The starting design is a 94-residue minibinder that rests its first, third and fourth helices and adjoining loops against asialoglycoprotein receptor 2-like from Xenopus tropicalis, possibly a single domain of that protein.

Target sequence: MSHNYKGFLVTSWDGAKAACEQMNSHLIVINSKEEQEYIAQISLKMSAWIGLTDTDGEWKWEDKTLYNPTQTYWIEGQPDNWAGHGKGGGEDCVTSSTEGKWNDDQCSEKYYFICEKKRETK

Starting design: MNPSMEFALNQLKMYREGYENNPKVKKIAKKAYEAALAKAEEYDATPEEDRDEVEKAFRKIFKKALRKLAKELGMEVPEEKNSDFLDNMGALFQ

Binder F7, Q11, F62, L66, F85 and L86 gather around target F8, in a loop near the target's N-terminus, while binder L66, A70 and M75 meet target L9. On the flanks, binder Y19 and L92 each lean on a target helix. All structures and binding effects described here come from computation, not experiment. Each mutant is built on and compared with the baseline, the best design up to that point, and replacements always refer to the binder.

The first mutant, M75T, alters a loop methionine that lies across target L9, T11 and F113. The predicted effect is strongly negative. No reliable binding arrangement emerges, probably because the short, polar threonine cannot cover the surface that the long, nonpolar methionine spans.

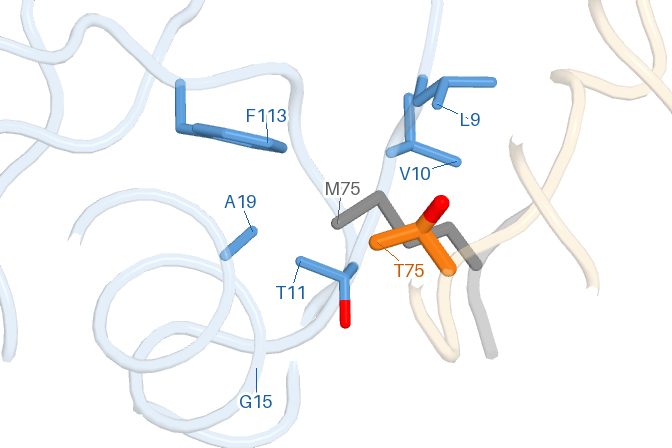
M75T beside target L9, T11 and F113, with the old side chain in gray, the new one in orange and target residues in blue. The close-ups each come from a single predicted structure, whose polar contacts are dashed; the text counts only contacts that most of the models share.

L92M replaces a helix 4 leucine that touches target Q41 and I42. Its predicted effect is neutral. The methionine leaves those residues for target L44, perhaps exchanging one modest contact for another.

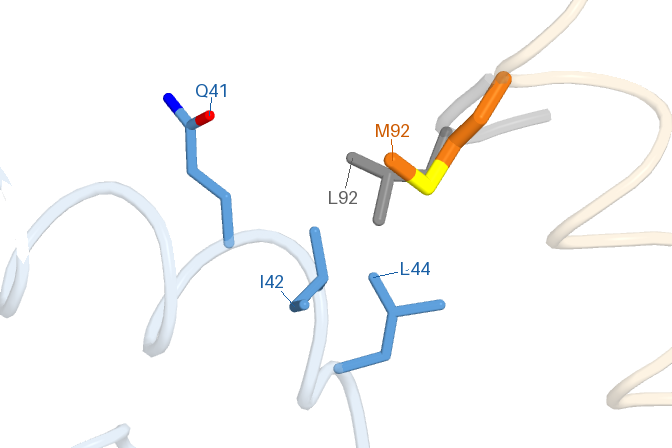
L92M with target Q41, I42 and L44.

L92A shortens the same leucine, again starting from its contacts with target Q41 and I42. Predicted binding is essentially unchanged. Alanine only grazes target L44, and binder L66 loses contact with target L9. The leucine's bulk apparently contributes little in this baseline.

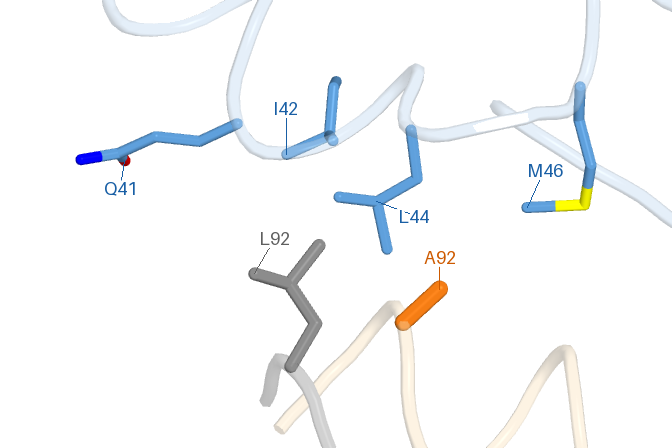
L92A near target Q41, I42, L44 and M46.

In L86M, the residue replaced is a helix 4 leucine lying against target F8. The predicted effect is negligible. Methionine keeps that contact, suggesting that either nonpolar side chain can serve, although binder M89 parts from target K6 and binder L92 from target Q41.

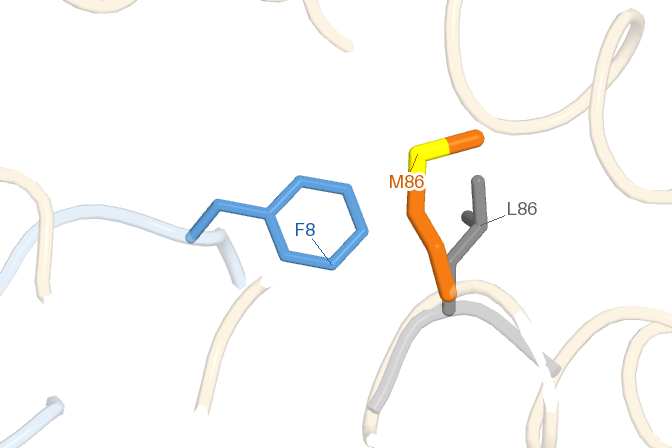
L86M beside target F8.

Y19H changes the loop tyrosine that rests on Q22 and M23 of a target helix. Here the predicted effect is negative. Histidine retains both contacts and adds a hydrogen bond to target Q22, while binder M89 shifts from target K6 to I42. The new bond may not compensate for placing a smaller, more polar ring against methionine.

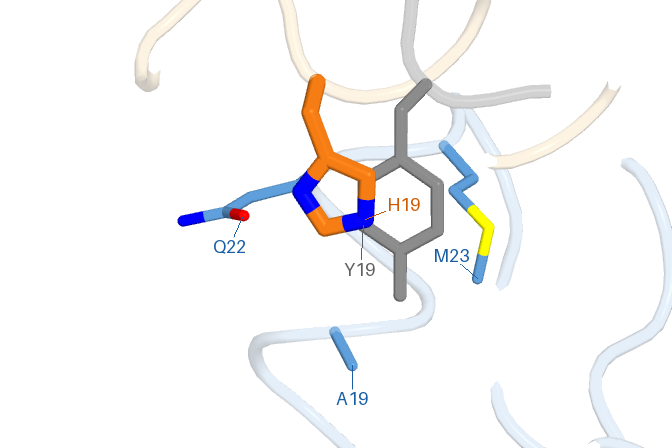
Y19H with target A19, Q22 and M23.

N22L replaces a loop asparagine in marginal contact with target Q22. The change is predicted to be neutral. Leucine is just as loosely engaged, so its nonpolar surface probably finds little to bury.

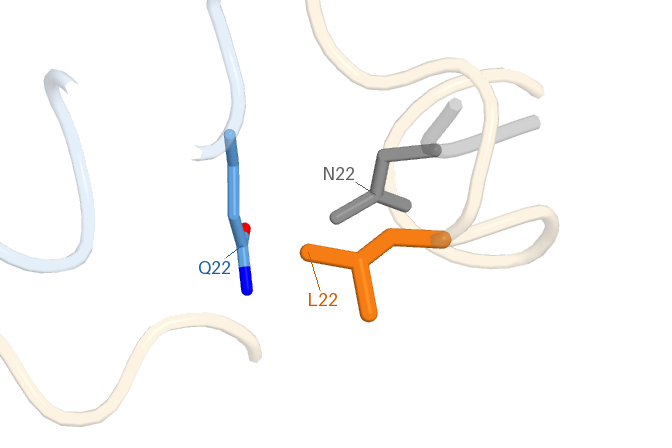
N22L near target Q22.

G74D adds an acidic side chain at a loop glycine that just brushes target T11. No appreciable effect is predicted. Aspartate makes the same faint contact, consistent with a position at the rim of the interface.

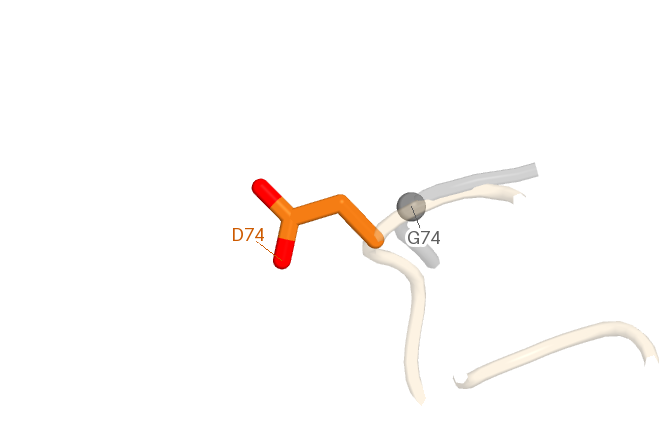
G74D, with no target residue near enough to be drawn.

Y19F/A91K removes the hydroxyl from the tyrosine on target Q22 and M23 and replaces a helix 4 alanine that has no persistent target contact. The predicted effect is positive, and this mutant becomes the baseline. F19 keeps the tyrosine's contacts, and K91 remains unengaged. Elsewhere, binder Y15 gains a hydrogen bond to target Y5, and binder N82 meets target F8 and hydrogen-bonds to its backbone, while binder M89 leaves target K6. A less polar ring may suit target M23, but the two replacements are not tested separately, so neither can take the credit.

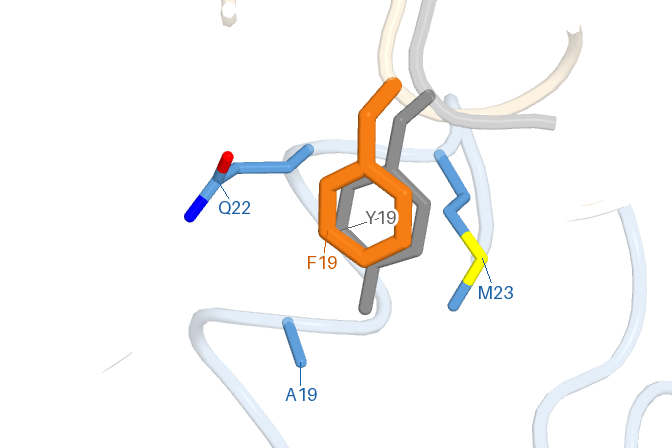
The Y19F replacement with target A19, Q22 and M23.

L92M is next applied to the new baseline, where the leucine still contacts target Q41 and I42. This time the predicted effect is negative. Methionine again moves to target L44, but now binder N82 loses its contact and hydrogen bond with target F8, and binder F85 leaves target G7. These more distant losses may explain why the same replacement fares differently here.

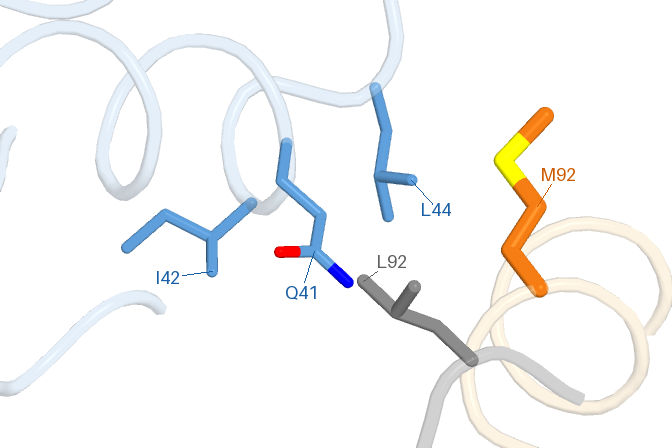
L92M in the Y19F/A91K background, with target Q41, I42 and L44.

N88D places a negative charge on helix 4, where the asparagine now only skims target L44. The mutant shows a positive predicted effect and is carried forward. Aspartate makes no lasting target contact, and binder F85 loses its contacts with target G7, F8 and L44. Attraction to nearby target K45 is conceivable, but the contacts do not explain the gain.

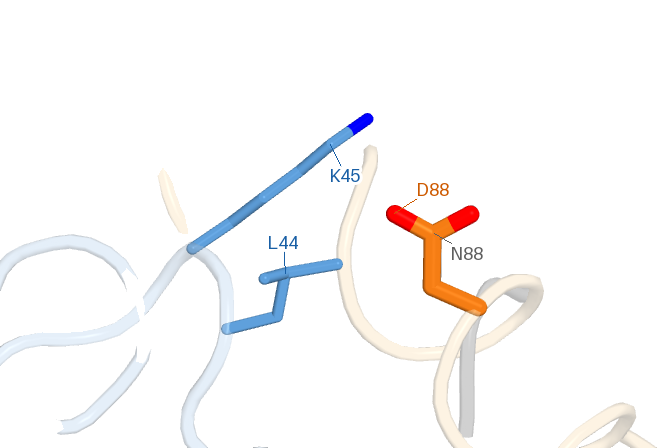
N88D near target L44 and K45.

A70Q lengthens a helix 3 alanine that sits against target L9. The effect on predicted binding is strongly negative. The complex can no longer be modelled with confidence, which suggests that this close, nonpolar contact cannot accommodate a long, polar side chain.

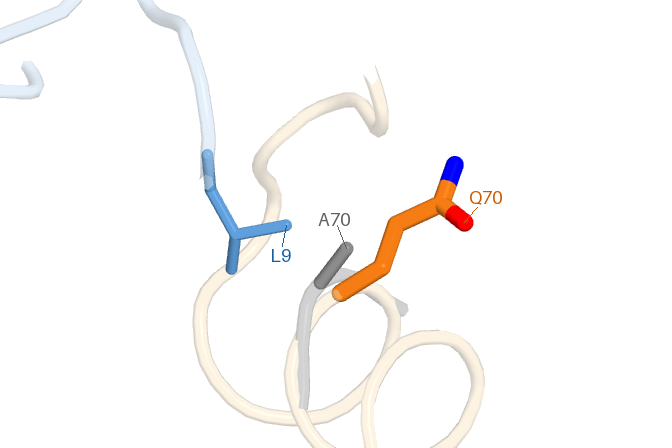
A70Q beside target L9.

F85L replaces a helix 4 phenylalanine that, in the current baseline, touches target M46 and Y112. With a positive predicted effect, it joins Y19F/A91K/N88D in the baseline. Leucine contacts target F8 and Y112, and binder K81 also reaches target Y112, although binder Y15 loses touch with target L9. The smaller side chain may fit better between the target's aromatic rings and let helix 4 settle against them.

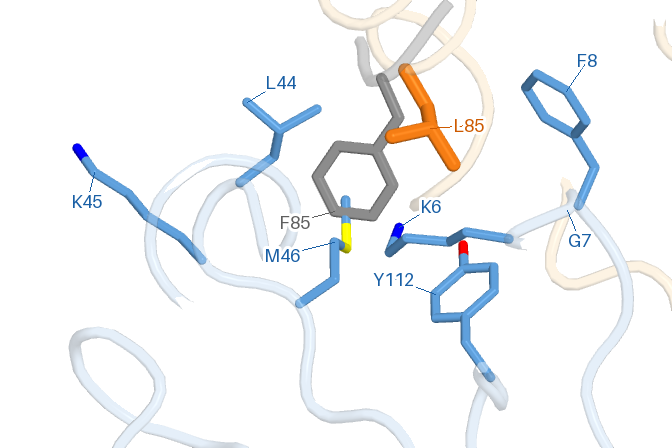
F85L among target F8, L44, M46 and Y112.

F19I exchanges the ring resting on target Q22 and M23 for a branched aliphatic side chain. The predicted effect is neutral. Isoleucine keeps only the contact with target M23. Taken with the histidine result, this suggests that nonpolar character matters more here than aromaticity.

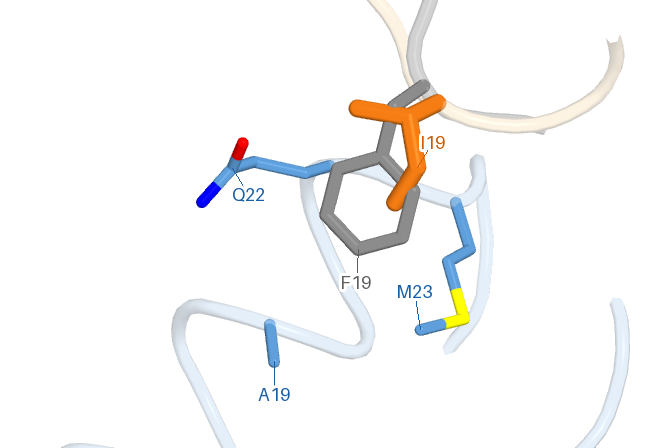
F19I with target A19, Q22 and M23.

Y15F/M75S alters both the helix 1 tyrosine that hydrogen-bonds to target Y5 and the methionine spanning target L9, T11 and F113. For the pair, the predicted effect is negative. F15 cannot form the hydrogen bond and only brushes target Y5 and L9, while S75 reaches target L9 alone. Binder A70 leaves target L9 and binder K81 leaves target M46, though binder E76 and L85 gain contacts with target K110 and M46, respectively. A cost from shortening M75 would agree with M75T, but either replacement could contribute.

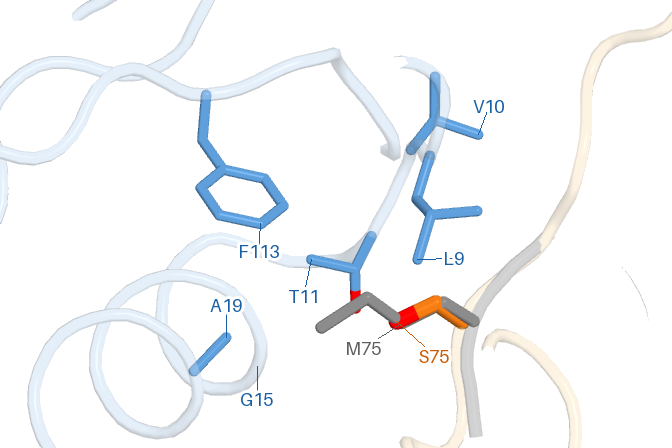
The M75S replacement with target L9, T11 and F113.

Y15D changes that same tyrosine, the hydrogen-bond partner of target Y5, on its own. Little or no effect is predicted. Aspartate preserves a hydrogen bond to target Y5, so the ring seems dispensable. The mutant also tolerates losing the bond from binder Q11 to the target K6 backbone and the contact of binder K81 with target Y112.

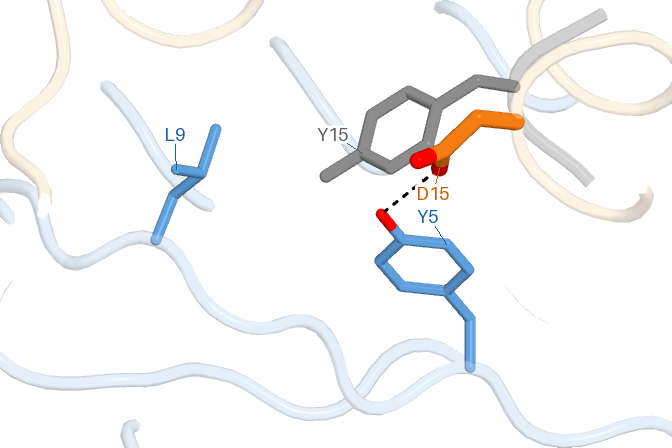
Y15D near target Y5 and L9.

L69I/V77I combines replacements at a helix 3 leucine that grazes target L9 and a loop valine that grazes target F8 and L9. The predicted effect is large and negative. Both isoleucines keep those light contacts, yet binder K81 loses target M46 and Y112, and binder N82 loses its hydrogen bond to the target F8 backbone. Altered packing within the binder may displace helix 4, though the damage cannot be assigned to either replacement.

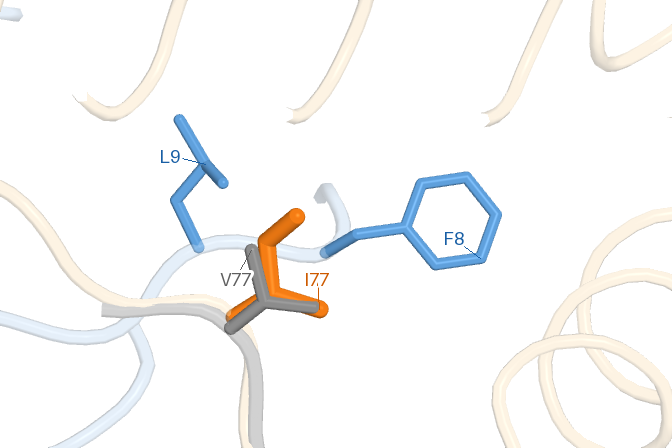
The V77I replacement near target F8 and L9.

L73M replaces a helix 3 leucine in slight contact with target L9 and Q22. In the prediction, the effect is neutral. Methionine lightly touches target L9 and A19, apparently remaining too peripheral to make a difference.

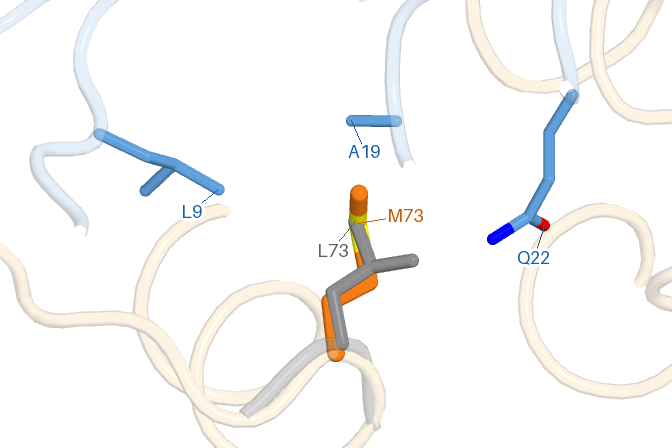
L73M with target L9, A19 and Q22.

Q11E puts a charge on the helix 1 glutamine that touches target F8 and hydrogen-bonds to the target K6 backbone. The predicted effect is negligible. Glutamate stays against target F8 but now contacts and hydrogen-bonds to target Y5, and binder L85 gains target M46. One hydrogen bond seems to substitute for the other.

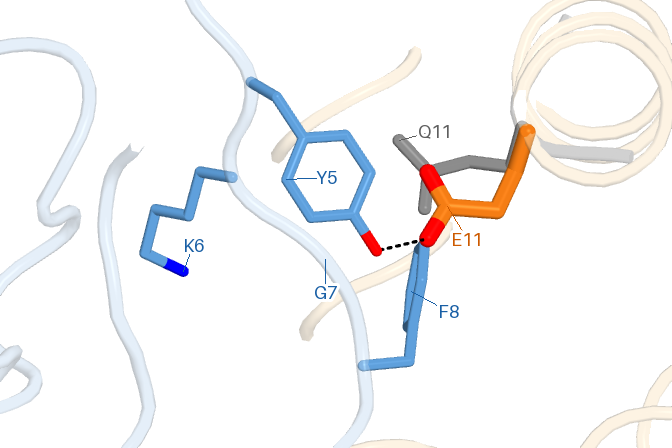
Q11E with target Y5, K6, G7 and F8.

E76M replaces a loop glutamate that forms a salt bridge with target K110 and a backbone-to-backbone hydrogen bond with target V10. Predicted binding stays about level. Methionine retains the backbone bond and lies against target K110, suggesting that simple packing can stand in for the charge pair.

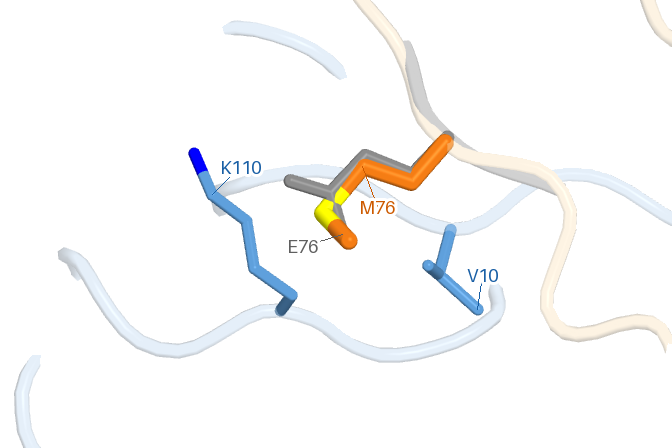
E76M beside target V10 and K110.

The best design overall carries Y19F/F85L/N88D/A91K. Its interface is modelled with confidence, and its predicted binding is far better than that of the starting design.

Final design: MNPSMEFALNQLKMYREGFENNPKVKKIAKKAYEAALAKAEEYDATPEEDRDEVEKAFRKIFKKALRKLAKELGMEVPEEKNSDLLDDMGKLFQ

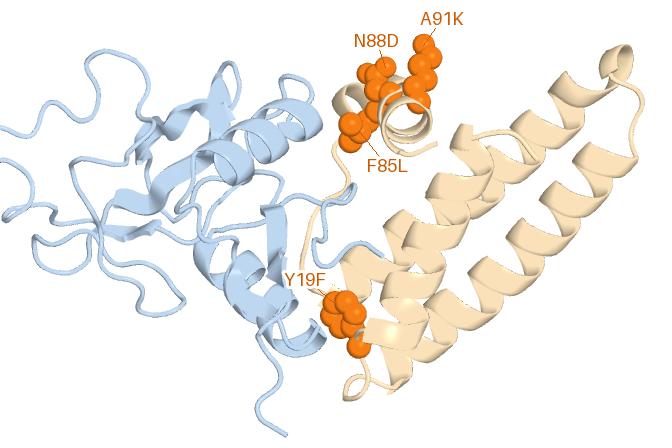
The final complex, with the target in pale blue, the binder in pale orange and side chains that differ from the start as orange spheres.

For this target, the predictions favor a closely fitted, mainly nonpolar surface around target F8 and L9. Binder F7, F62, L66, L85 and L86 enclose target F8, with leucine preferred to phenylalanine at 85 and methionine tolerated at 86. Target L9 appears to call for a small residue at binder position 70 and a long, nonpolar one at 75 that also reaches target T11 and F113. On the flank, binder position 19 does well with phenylalanine or isoleucine against target M23.

Polar contacts surround this core. Binder N82 hydrogen-bonds to the target F8 backbone and to target Y112, and the backbone of binder position 76 pairs with target V10. Binder positions 11 and 15 accept alternative hydrogen-bonding side chains, and the salt bridge to target K110 is replaceable. Aspartate is favored over asparagine at binder position 88, for reasons that remain unclear.

The predictions argue against a short, polar residue at binder position 75, glutamine at 70, histidine at 19 and paired isoleucines at 69 and 77. They also favor keeping leucine over methionine at 92 once binder N82 engages the target, and more generally avoiding changes that loosen the start of helix 4 from target F8 and Y112.